Client: An arginine stands at the rim of the site, beside a patch of leucine, valine and isoleucine. The target is a DUF2203 domain-containing protein, and its partner is a 79-residue minibinder.

Target sequence: MTKTFTWNEAQTLLPVLESLLKRAQTSAETASELESEMQALSHQIFLSGGMRVDIASAARRRADRDAAVQETRDTLAEIDSIGVQVADLEEGLLAFPCKLEGSVVLLSWQLGEPTITSWHGEDESFTERKPVDSRFGRIERERLN

Starting binder: SLTPEEQAPIDAKIIAKGLPEAERAINELAKRDPETAGRYKKVLKIVKKEAKRALAAGPEATHIYRNFLLNIIELIRSQ

A model of the two together, with the target as the first chain:
């Protein structure tokens, strides 16, 4: 049986999820940048007819790319292990399975939002999100400082 | 009120005591809901790693993490 979240559970977990999500975004960007550098070097070698290559530096760059890919995978696996869905890594979209009136729906949140304000059905997308309401339980006001 | 620099050592002590407290709360939860306790064991493992980063990032990050940890403990106990 898939474990669901209450609104309060999902809201409480946002700080650690935000940290993980940002780390996954950063490591994915690093991997992409290193891949582009590796492809650019390969193209330059081809055009130059075999210019001298620093084998140790190329191997280190490749190892760094592989490490960044692995960090991305591991971080996404941590998010998944808690039962949270990463709907879109680049856009920073998370979905939390939540029981609503006997059915499972998805609480939806995007990186940068201070609170979870939206939901959509399991067969819907983020663009079809609707505002949360009292059916999700008592939604506590954000504390004023 | 305290400055962030004055608050930081207090928050660090609260975090240090709070991590074992969270672990105890998870163990109590496991007696009545082992599946949910399993979820929060995974969360706590992540939180322990992130605590070092929060402490190194400065007083504001430390205070935010202290509040998060206290909220997690309360959440676990309410399960």
């Amino acid at each position: 049986m898939t474990k669901t979240f209450t609104w309060n559970e999902a809201q409480t977990l946002l700080p650690v999820l935000e940290s993980l999500l940002k780390r996954a975004q950063t490591s994915a960007e690093t991997a992409s940048e290193l891949e582009s550098e590796m492809q650019a070097l390969s193209h330059q070698i081809f055009l130059s007819g075999g210019m001298r290559v620093d084998i140790a530096s190329a191997a280190r760059r490749r190892a760094d790319r592989d490490a960044a890919v692995q960090e991305t995978r591991d971080t996404l696996a941590e998010i998944d292990s808690i039962g949270v869905q990463v709907a879109d890594l680049e856009e920073g979209l998370l979905a939390f399975p939540c029981k609503l009136e006997g059915s499972v729906v998805l609480l939806s949140w995007q990186l940068g939002e201070p609170t979870i304000t939206s939901w959509h059905g399991e067969d819907e997308s983020f663009t079809e999100r609707k505002p949360v309401d009292s059916r999700f339980g008592r939604i506590e006001r954000e504390r004023l400082n | 009120s305290l400055t962030p620099e004055e608050q930081a050592p207090i928050d660090a002590k609260i975090i240090a005591k709070g991590l074992p407290e969270a672990e105890r709360a998870i163990n109590e939860l496991a007696k009545r809901d082992p599946e949910t306790a399993g979820r929060y064991k995974k969360v706590l493992k992540i939180v322990k790693k992130e605590a070092k980063r929060a402490l190194a990032a400065g007083p504001e990050a430390t205070h935010i993490y202290r509040n998060f940890l206290l909220n997690i403990i309360e959440l676990i106990r309410s399960q």

How do they meet?

Consultant: None of these binders has been made or assayed; all structures and outcomes are computed. That arginine is the target's Arg23, and it forms a salt bridge with Glu50 on the binder's second helix. From the same helix, Val43 and Ile46 cover the hydrophobic patch, while Tyr40 hydrogen-bonds to the target's Glu9. The binder's third helix lays Phe68, Ile72 and Leu75 along the target between Glu9 and Val16.

Client: With the start as the running best, what about asparagine in place of the binder's Phe68, tyrosine in place of Ile72 and serine in place of Leu75?

Consultant: That candidate ranks far worse. Phe68 ordinarily rests on the target's Pro15 and Val16, and Ile72 and Leu75 on its Thr12. The mutated binder cannot be placed reliably, perhaps because this face becomes too polar.

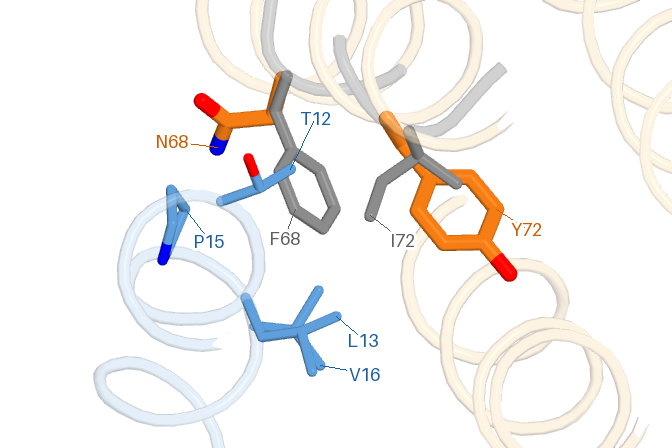
Asparagine in place of Phe68 and tyrosine in place of Ile72, with old side chains gray, new ones orange, and target Thr12, Pro15 and Val16 blue. The close-ups each come from a single predicted structure, whose polar contacts are dashed; some don't hold up in repeat predictions, and the text doesn't count them.

Client: And serine in place of Ile72, with asparagine in place of Leu75?

Consultant: It is far inferior by the score. Small polar groups replace the hydrocarbon lying against the target's Thr12 and Glu9, and no dependable arrangement emerges. Keeping Phe68 is apparently not enough.

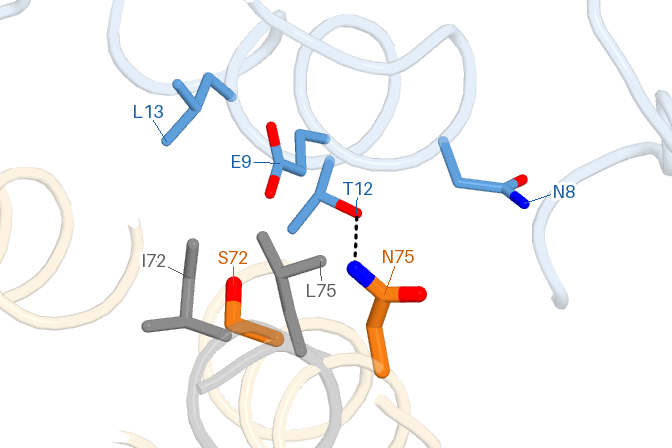
Serine in place of Ile72 and asparagine in place of Leu75, near target Glu9 and Thr12.

Client: How about methionine in place of Arg39 and phenylalanine in place of Ile72?

Consultant: This ranks better and becomes the running best. Met39 keeps the arginine's contacts with the target's Lys3 and Ile82, though not Phe5, and removes a positive charge near that lysine. Phe72 reaches the target's Leu13, a greasier partner than the isoleucine's Thr12. Either mutation could explain the gain.

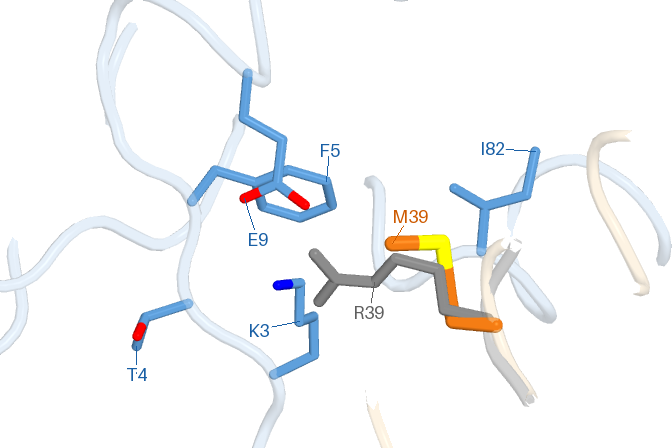
Methionine in place of Arg39, near target Lys3, Phe5 and Ile82.

Client: Suppose it then takes leucine in place of Met39, glutamine in place of Glu50 and valine in place of Leu55.

Consultant: The result is superior by the score, so all three carry forward. Leu39 has the same partners as methionine, and position 55 has no steady contact either way. Gln50 trades the glutamate's links to the target's Ser19 and Arg23 for packing against its Val16 and a hydrogen bond to that residue's backbone. The credit cannot be divided among them.

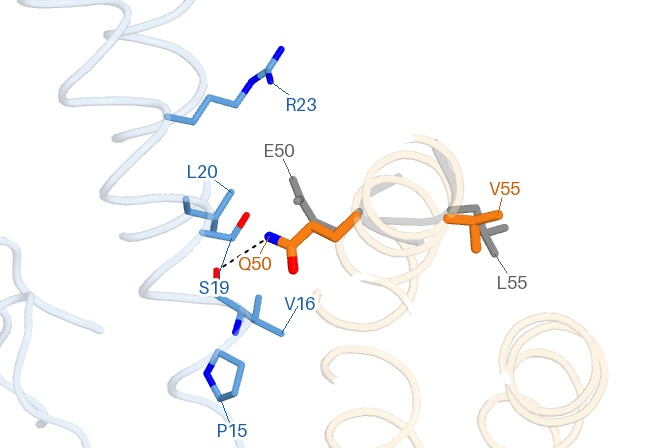
Glutamine in place of Glu50 and valine in place of Leu55, with target Val16, Ser19 and Arg23.

Client: What of arginine in place of Tyr40 and glycine in place of Gln50?

Consultant: The pair ranks far worse. The side chains that hydrogen-bond to the target's Glu9 and Val16 are both replaced, and the docking becomes uncertain. Glycine may also loosen the helix.

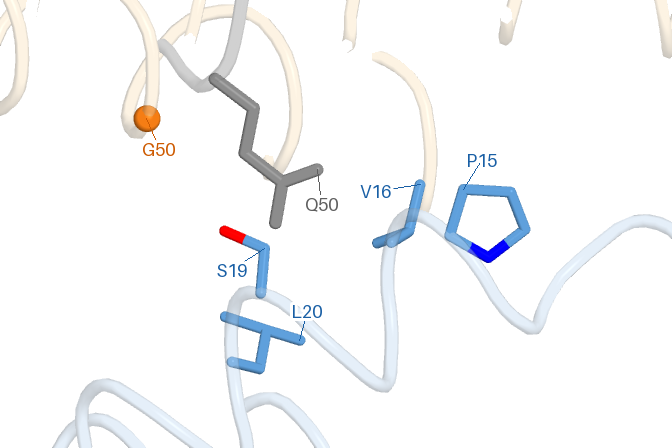
Glycine in place of Gln50, near target Val16 and Ser19.

Client: Tyrosine in place of Gln50, along with tyrosine in place of Glu74?

Consultant: That is inferior by the score. Tyr50 leaves the target's Val16 to lean on its Arg23 and hydrogen-bond to its Glu78. Position 74, previously without a steady partner, only grazes the target's Arg143. The new contacts may not repay the lost backbone bond.

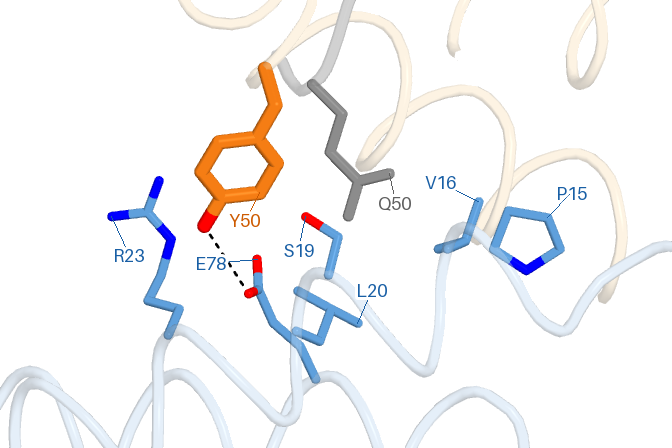
Tyrosine in place of Gln50, with target Val16, Arg23 and Glu78.

Client: What does tyrosine in place of Arg53 do alone?

Consultant: It ranks worse. Arg53 lies against the target's Arg23 despite their like charges, whereas tyrosine finds no lasting contact. The binder's Lys49 also loses its salt bridge to the target's Glu78 and ends up near that same Arg23, so the repulsion seems merely to move.

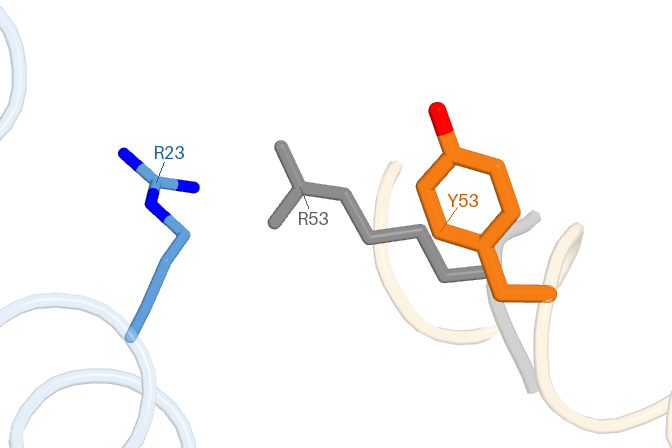
Tyrosine in place of Arg53, with target Arg23.

Client: And asparagine in place of Ile46?

Consultant: By the score, it is far inferior. In the running best, Ile46 nestles among the target's Leu20, Glu78 and Ile82. Asparagine leaves the binder without a trustworthy placement, probably because a polar amide is costly to bury there.

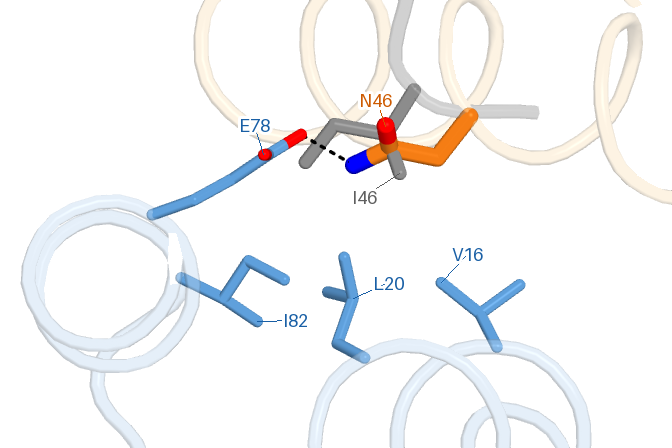
Asparagine in place of Ile46, near target Leu20, Glu78 and Ile82.

Client: Consider serine in place of Leu39, glutamine in place of Arg53 and tyrosine in place of Asn71.

Consultant: Together they rank far worse. Beforehand, Leu39 covers the target's Lys3 and Ile82, Arg53 meets its Arg23, and Asn71 brushes its Thr12 and Arg141. Afterwards the complex is too uncertain to read. Losing leucine's packing is one plausible cause.

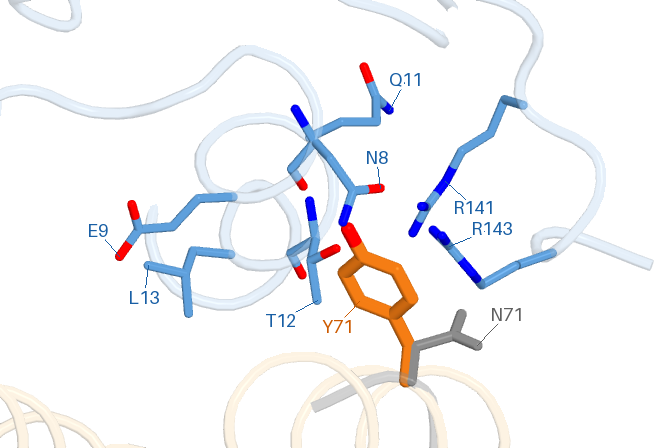
Tyrosine in place of Asn71, overlaid on the earlier design's pose, near target Thr12 and Arg141.

Client: What about aspartate in place of Tyr40, leucine in place of Ile46 and lysine in place of Leu75?

Consultant: This candidate ranks worse. The binder shifts, with Asp40 pairing with the target's Lys3 where tyrosine bonds to its Glu9. Leu46 still covers the hydrophobic patch, but Lys75 keeps only the target's Thr12, losing Glu9 and Leu13. The binder's Leu39 packing and Gln50 backbone bond also go. The new charges may be what moves it.

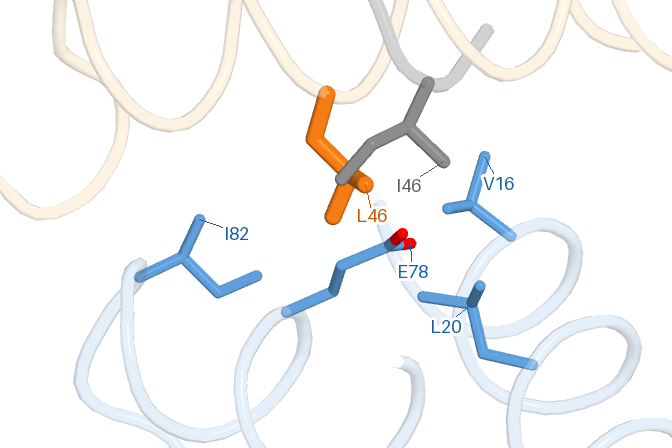
Leucine in place of Ile46, with target Val16, Leu20, Glu78 and Ile82.

Client: How do phenylalanine in place of Tyr40, isoleucine in place of Val43 and tyrosine in place of Phe68 fare?

Consultant: They are far inferior by the score. Position 40 loses the hydroxyl suited to the target's Glu9, position 43 gains bulk beside its Ile82, and position 68 brings a hydroxyl toward its Pro15 and Val16. Each change is chemically modest, but without a credible docked structure the cause stays open.

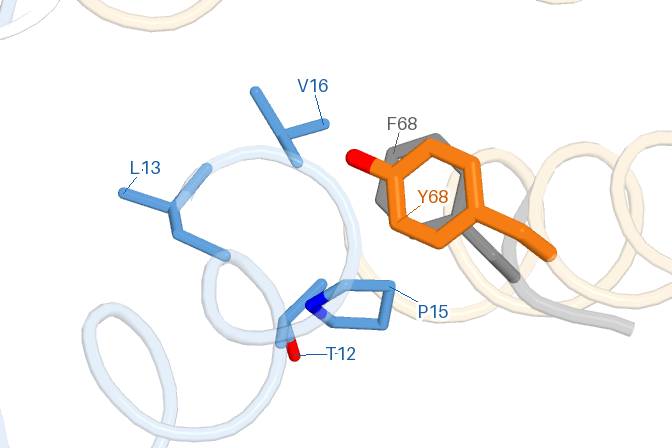
Tyrosine in place of Phe68, near target Pro15 and Val16.

Client: And tyrosine in place of Lys49 with isoleucine in place of Asn71?

Consultant: That ranks far worse too. Tyr49 gives up the salt bridge to the target's Glu78 and only skims its Arg23. Ile71 settles against the target's Thr12 and Arg143, but Gln50 moves from the target's Val16 to Ser19, and Ile46 loses the target's Ile82. The second helix's losses seem to dominate.

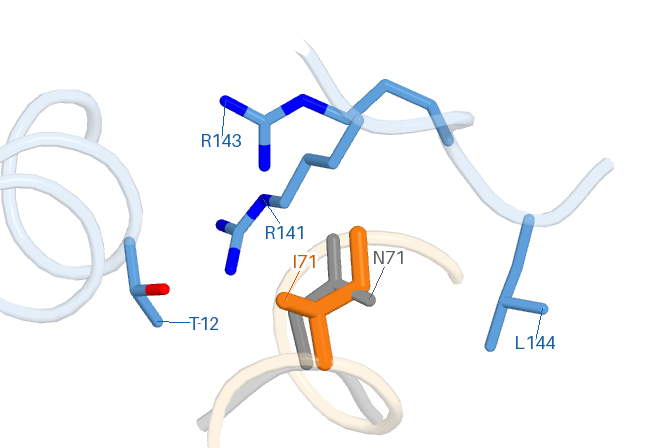
Isoleucine in place of Asn71, with target Thr12 and Arg143.

Client: What happens with tyrosine in place of Lys42?

Consultant: It ranks better, making this the running best. The lysine hardly reaches the target's Ser81, while tyrosine lies against both Ser81 and Ile82. Its broad ring probably extends the cover over the hydrophobic patch. The gain comes even though Arg53 stops packing against the target's Arg23.

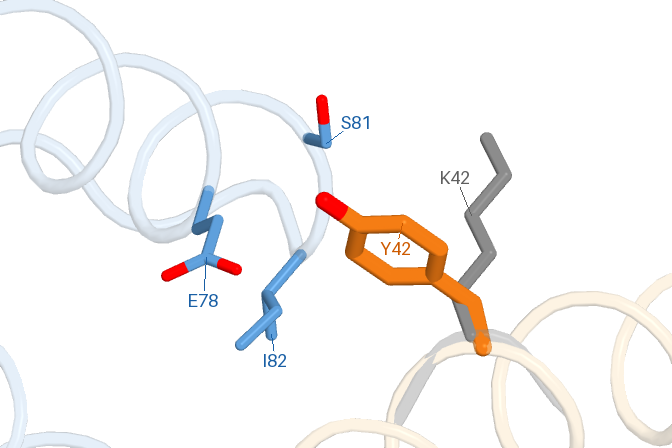
Tyrosine in place of Lys42, with target Ser81 and Ile82.

Client: From there, leucine in place of Gln50 and aspartate in place of Asn71?

Consultant: The candidate is inferior by the score. Leu50 still touches the target's Val16, but its side chain cannot hydrogen-bond. Asp71 stays marginal beside the target's Thr12, and Ile46 trades the target's Glu78 and Ile82 for Val16. A new bond from Arg53 to the target's Ser19 apparently does not compensate.

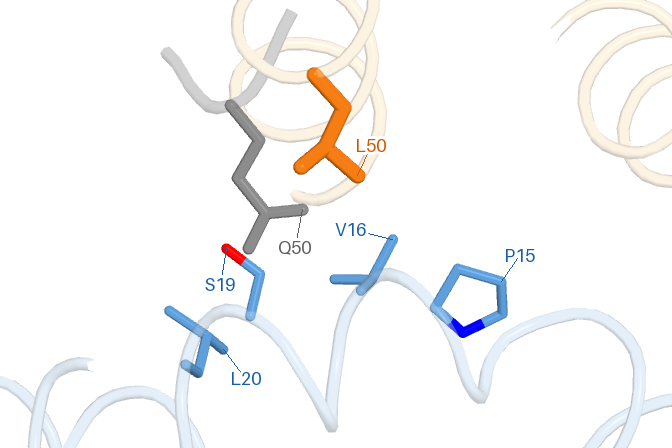
Leucine in place of Gln50, near target Val16 and Ser19.

Client: How does tyrosine in place of Ile46 compare?

Consultant: It ranks far worse, with no convincing placement. The space that isoleucine fills among the target's Leu20, Glu78 and Ile82 is probably too tight for the ring. Taken with asparagine's result, this suggests that both size and hydrophobicity matter.

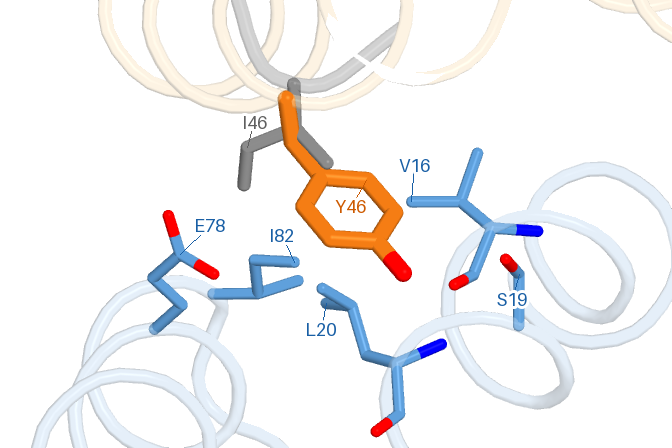
Tyrosine in place of Ile46, overlaid on the earlier design's pose, with target Leu20, Glu78 and Ile82.

Client: What about tyrosine in place of Gln50, now with serine in place of Arg66?

Consultant: This pairing ranks worse. Tyr50 again exchanges the target's Val16 for Arg23 and Glu78, and the binder's Ile46 loses touch with that glutamate. Position 66 has no steady target contact before or after, which points toward the tyrosine without proving it responsible.

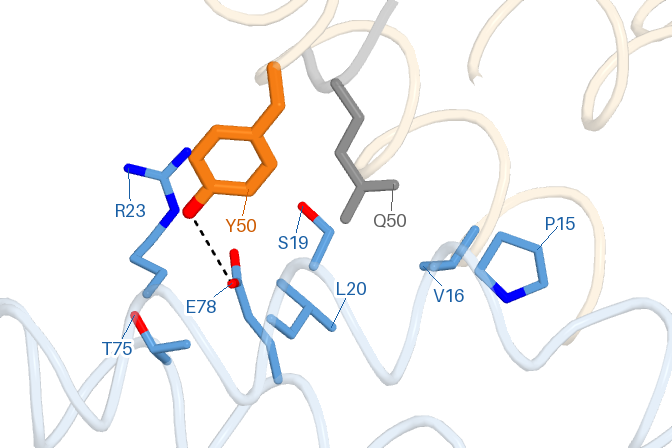
Tyrosine in place of Gln50, near target Val16, Arg23 and Glu78.

Client: And alanine in place of Val47, tryptophan in place of Gln50 and tyrosine in place of Arg53?

Consultant: By the score, they are inferior. Ala47, like valine, only brushes the target's Val16. Trp50 spreads over the target's Pro15, Val16 and Ser19 but lacks the backbone bond. Tyr53 finds no stable partner, and Lys49 again approaches the target's Arg23. Wider coverage seems not to offset these costs.

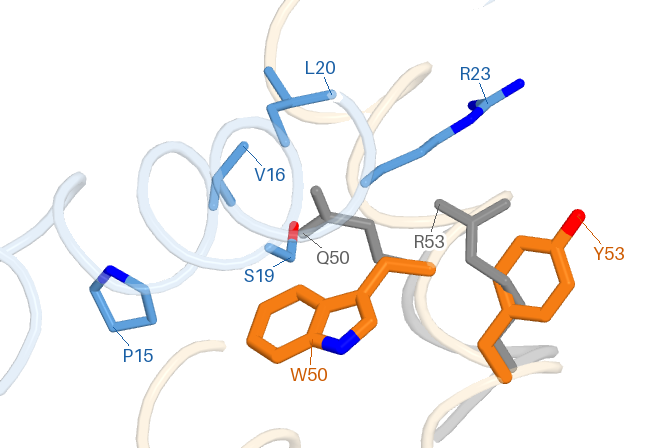
Tryptophan in place of Gln50 and tyrosine in place of Arg53, with target Pro15, Val16, Ser19 and Arg23.

Client: What does lysine in place of Leu75 do by itself?

Consultant: It ranks far worse. Leucine spans the target's Glu9, Thr12 and Leu13, while lysine retains only Thr12. The binder shifts, and despite some new contacts, its Tyr40 and Gln50 lose their hydrogen bonds. This spot appears to need a hydrophobic side chain, even with a glutamate nearby.

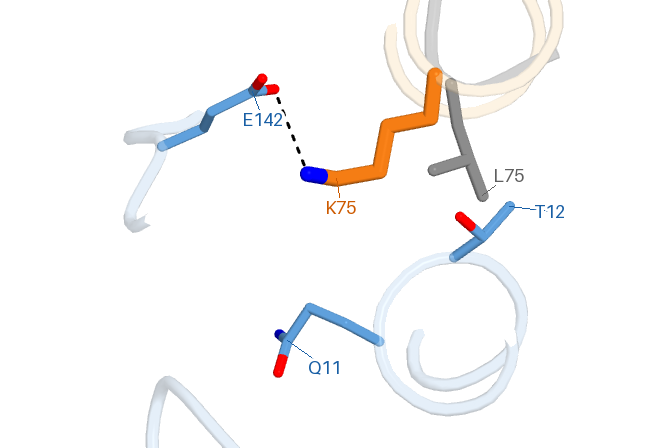
Lysine in place of Leu75, with the old binder overlaid on the new pose, near target Gln11, Thr12 and Glu142.

Client: And glutamine in place of Tyr42?

Consultant: That is inferior by the score. Glutamine touches the target's Ser81 and adds a hydrogen bond to it, but misses Ile82. Lysine misses it too, so reaching that isoleucine is probably tyrosine's advantage.

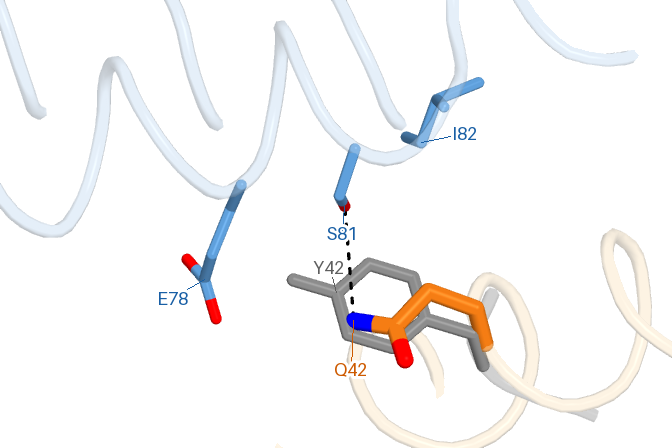
Glutamine in place of Tyr42, with target Ser81 and Ile82.

Client: Which candidate is best overall?

Consultant: The one carrying Leu39, Tyr42, Gln50, Val55 and Phe72. It ranks far better than the start, and its interface is predicted with confidence.

Its sequence: SLTPEEQAPIDAKIIAKGLPEAERAINELAKRDPETAGLYKYVLKIVKKQAKRAVAAGPEATHIYRNFLLNFIELIRSQ

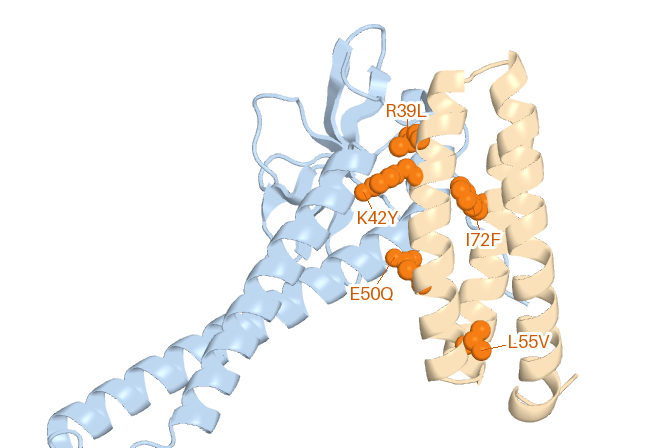
The whole final complex, with the target pale blue, the binder pale orange and side chains that differ from the start as orange spheres.

Client: So what does this target want from a binder?

Consultant: The predictions favor a hydrophobic face built from two helices and edged with hydrogen bonds. Single mutations give the clearest guidance: a compact aliphatic side chain at binder position 46 against the target's Leu20 and Ile82, leucine at 75 over its Thr12 and Leu13, and tyrosine at 42 across its Ser81 and Ile82.

Combined mutations give more tentative support to the binder's nonpolar Leu39, Val43, Phe68 and Phe72. The same goes for Tyr40 bonding to the target's Glu9, and Gln50 to the backbone of its Val16.

The predictions disfavor polar or bulky residues at position 46, a charge at 75, a polar contact face on the third helix, and large rings at 49, 50 or 53 near the target's Arg23.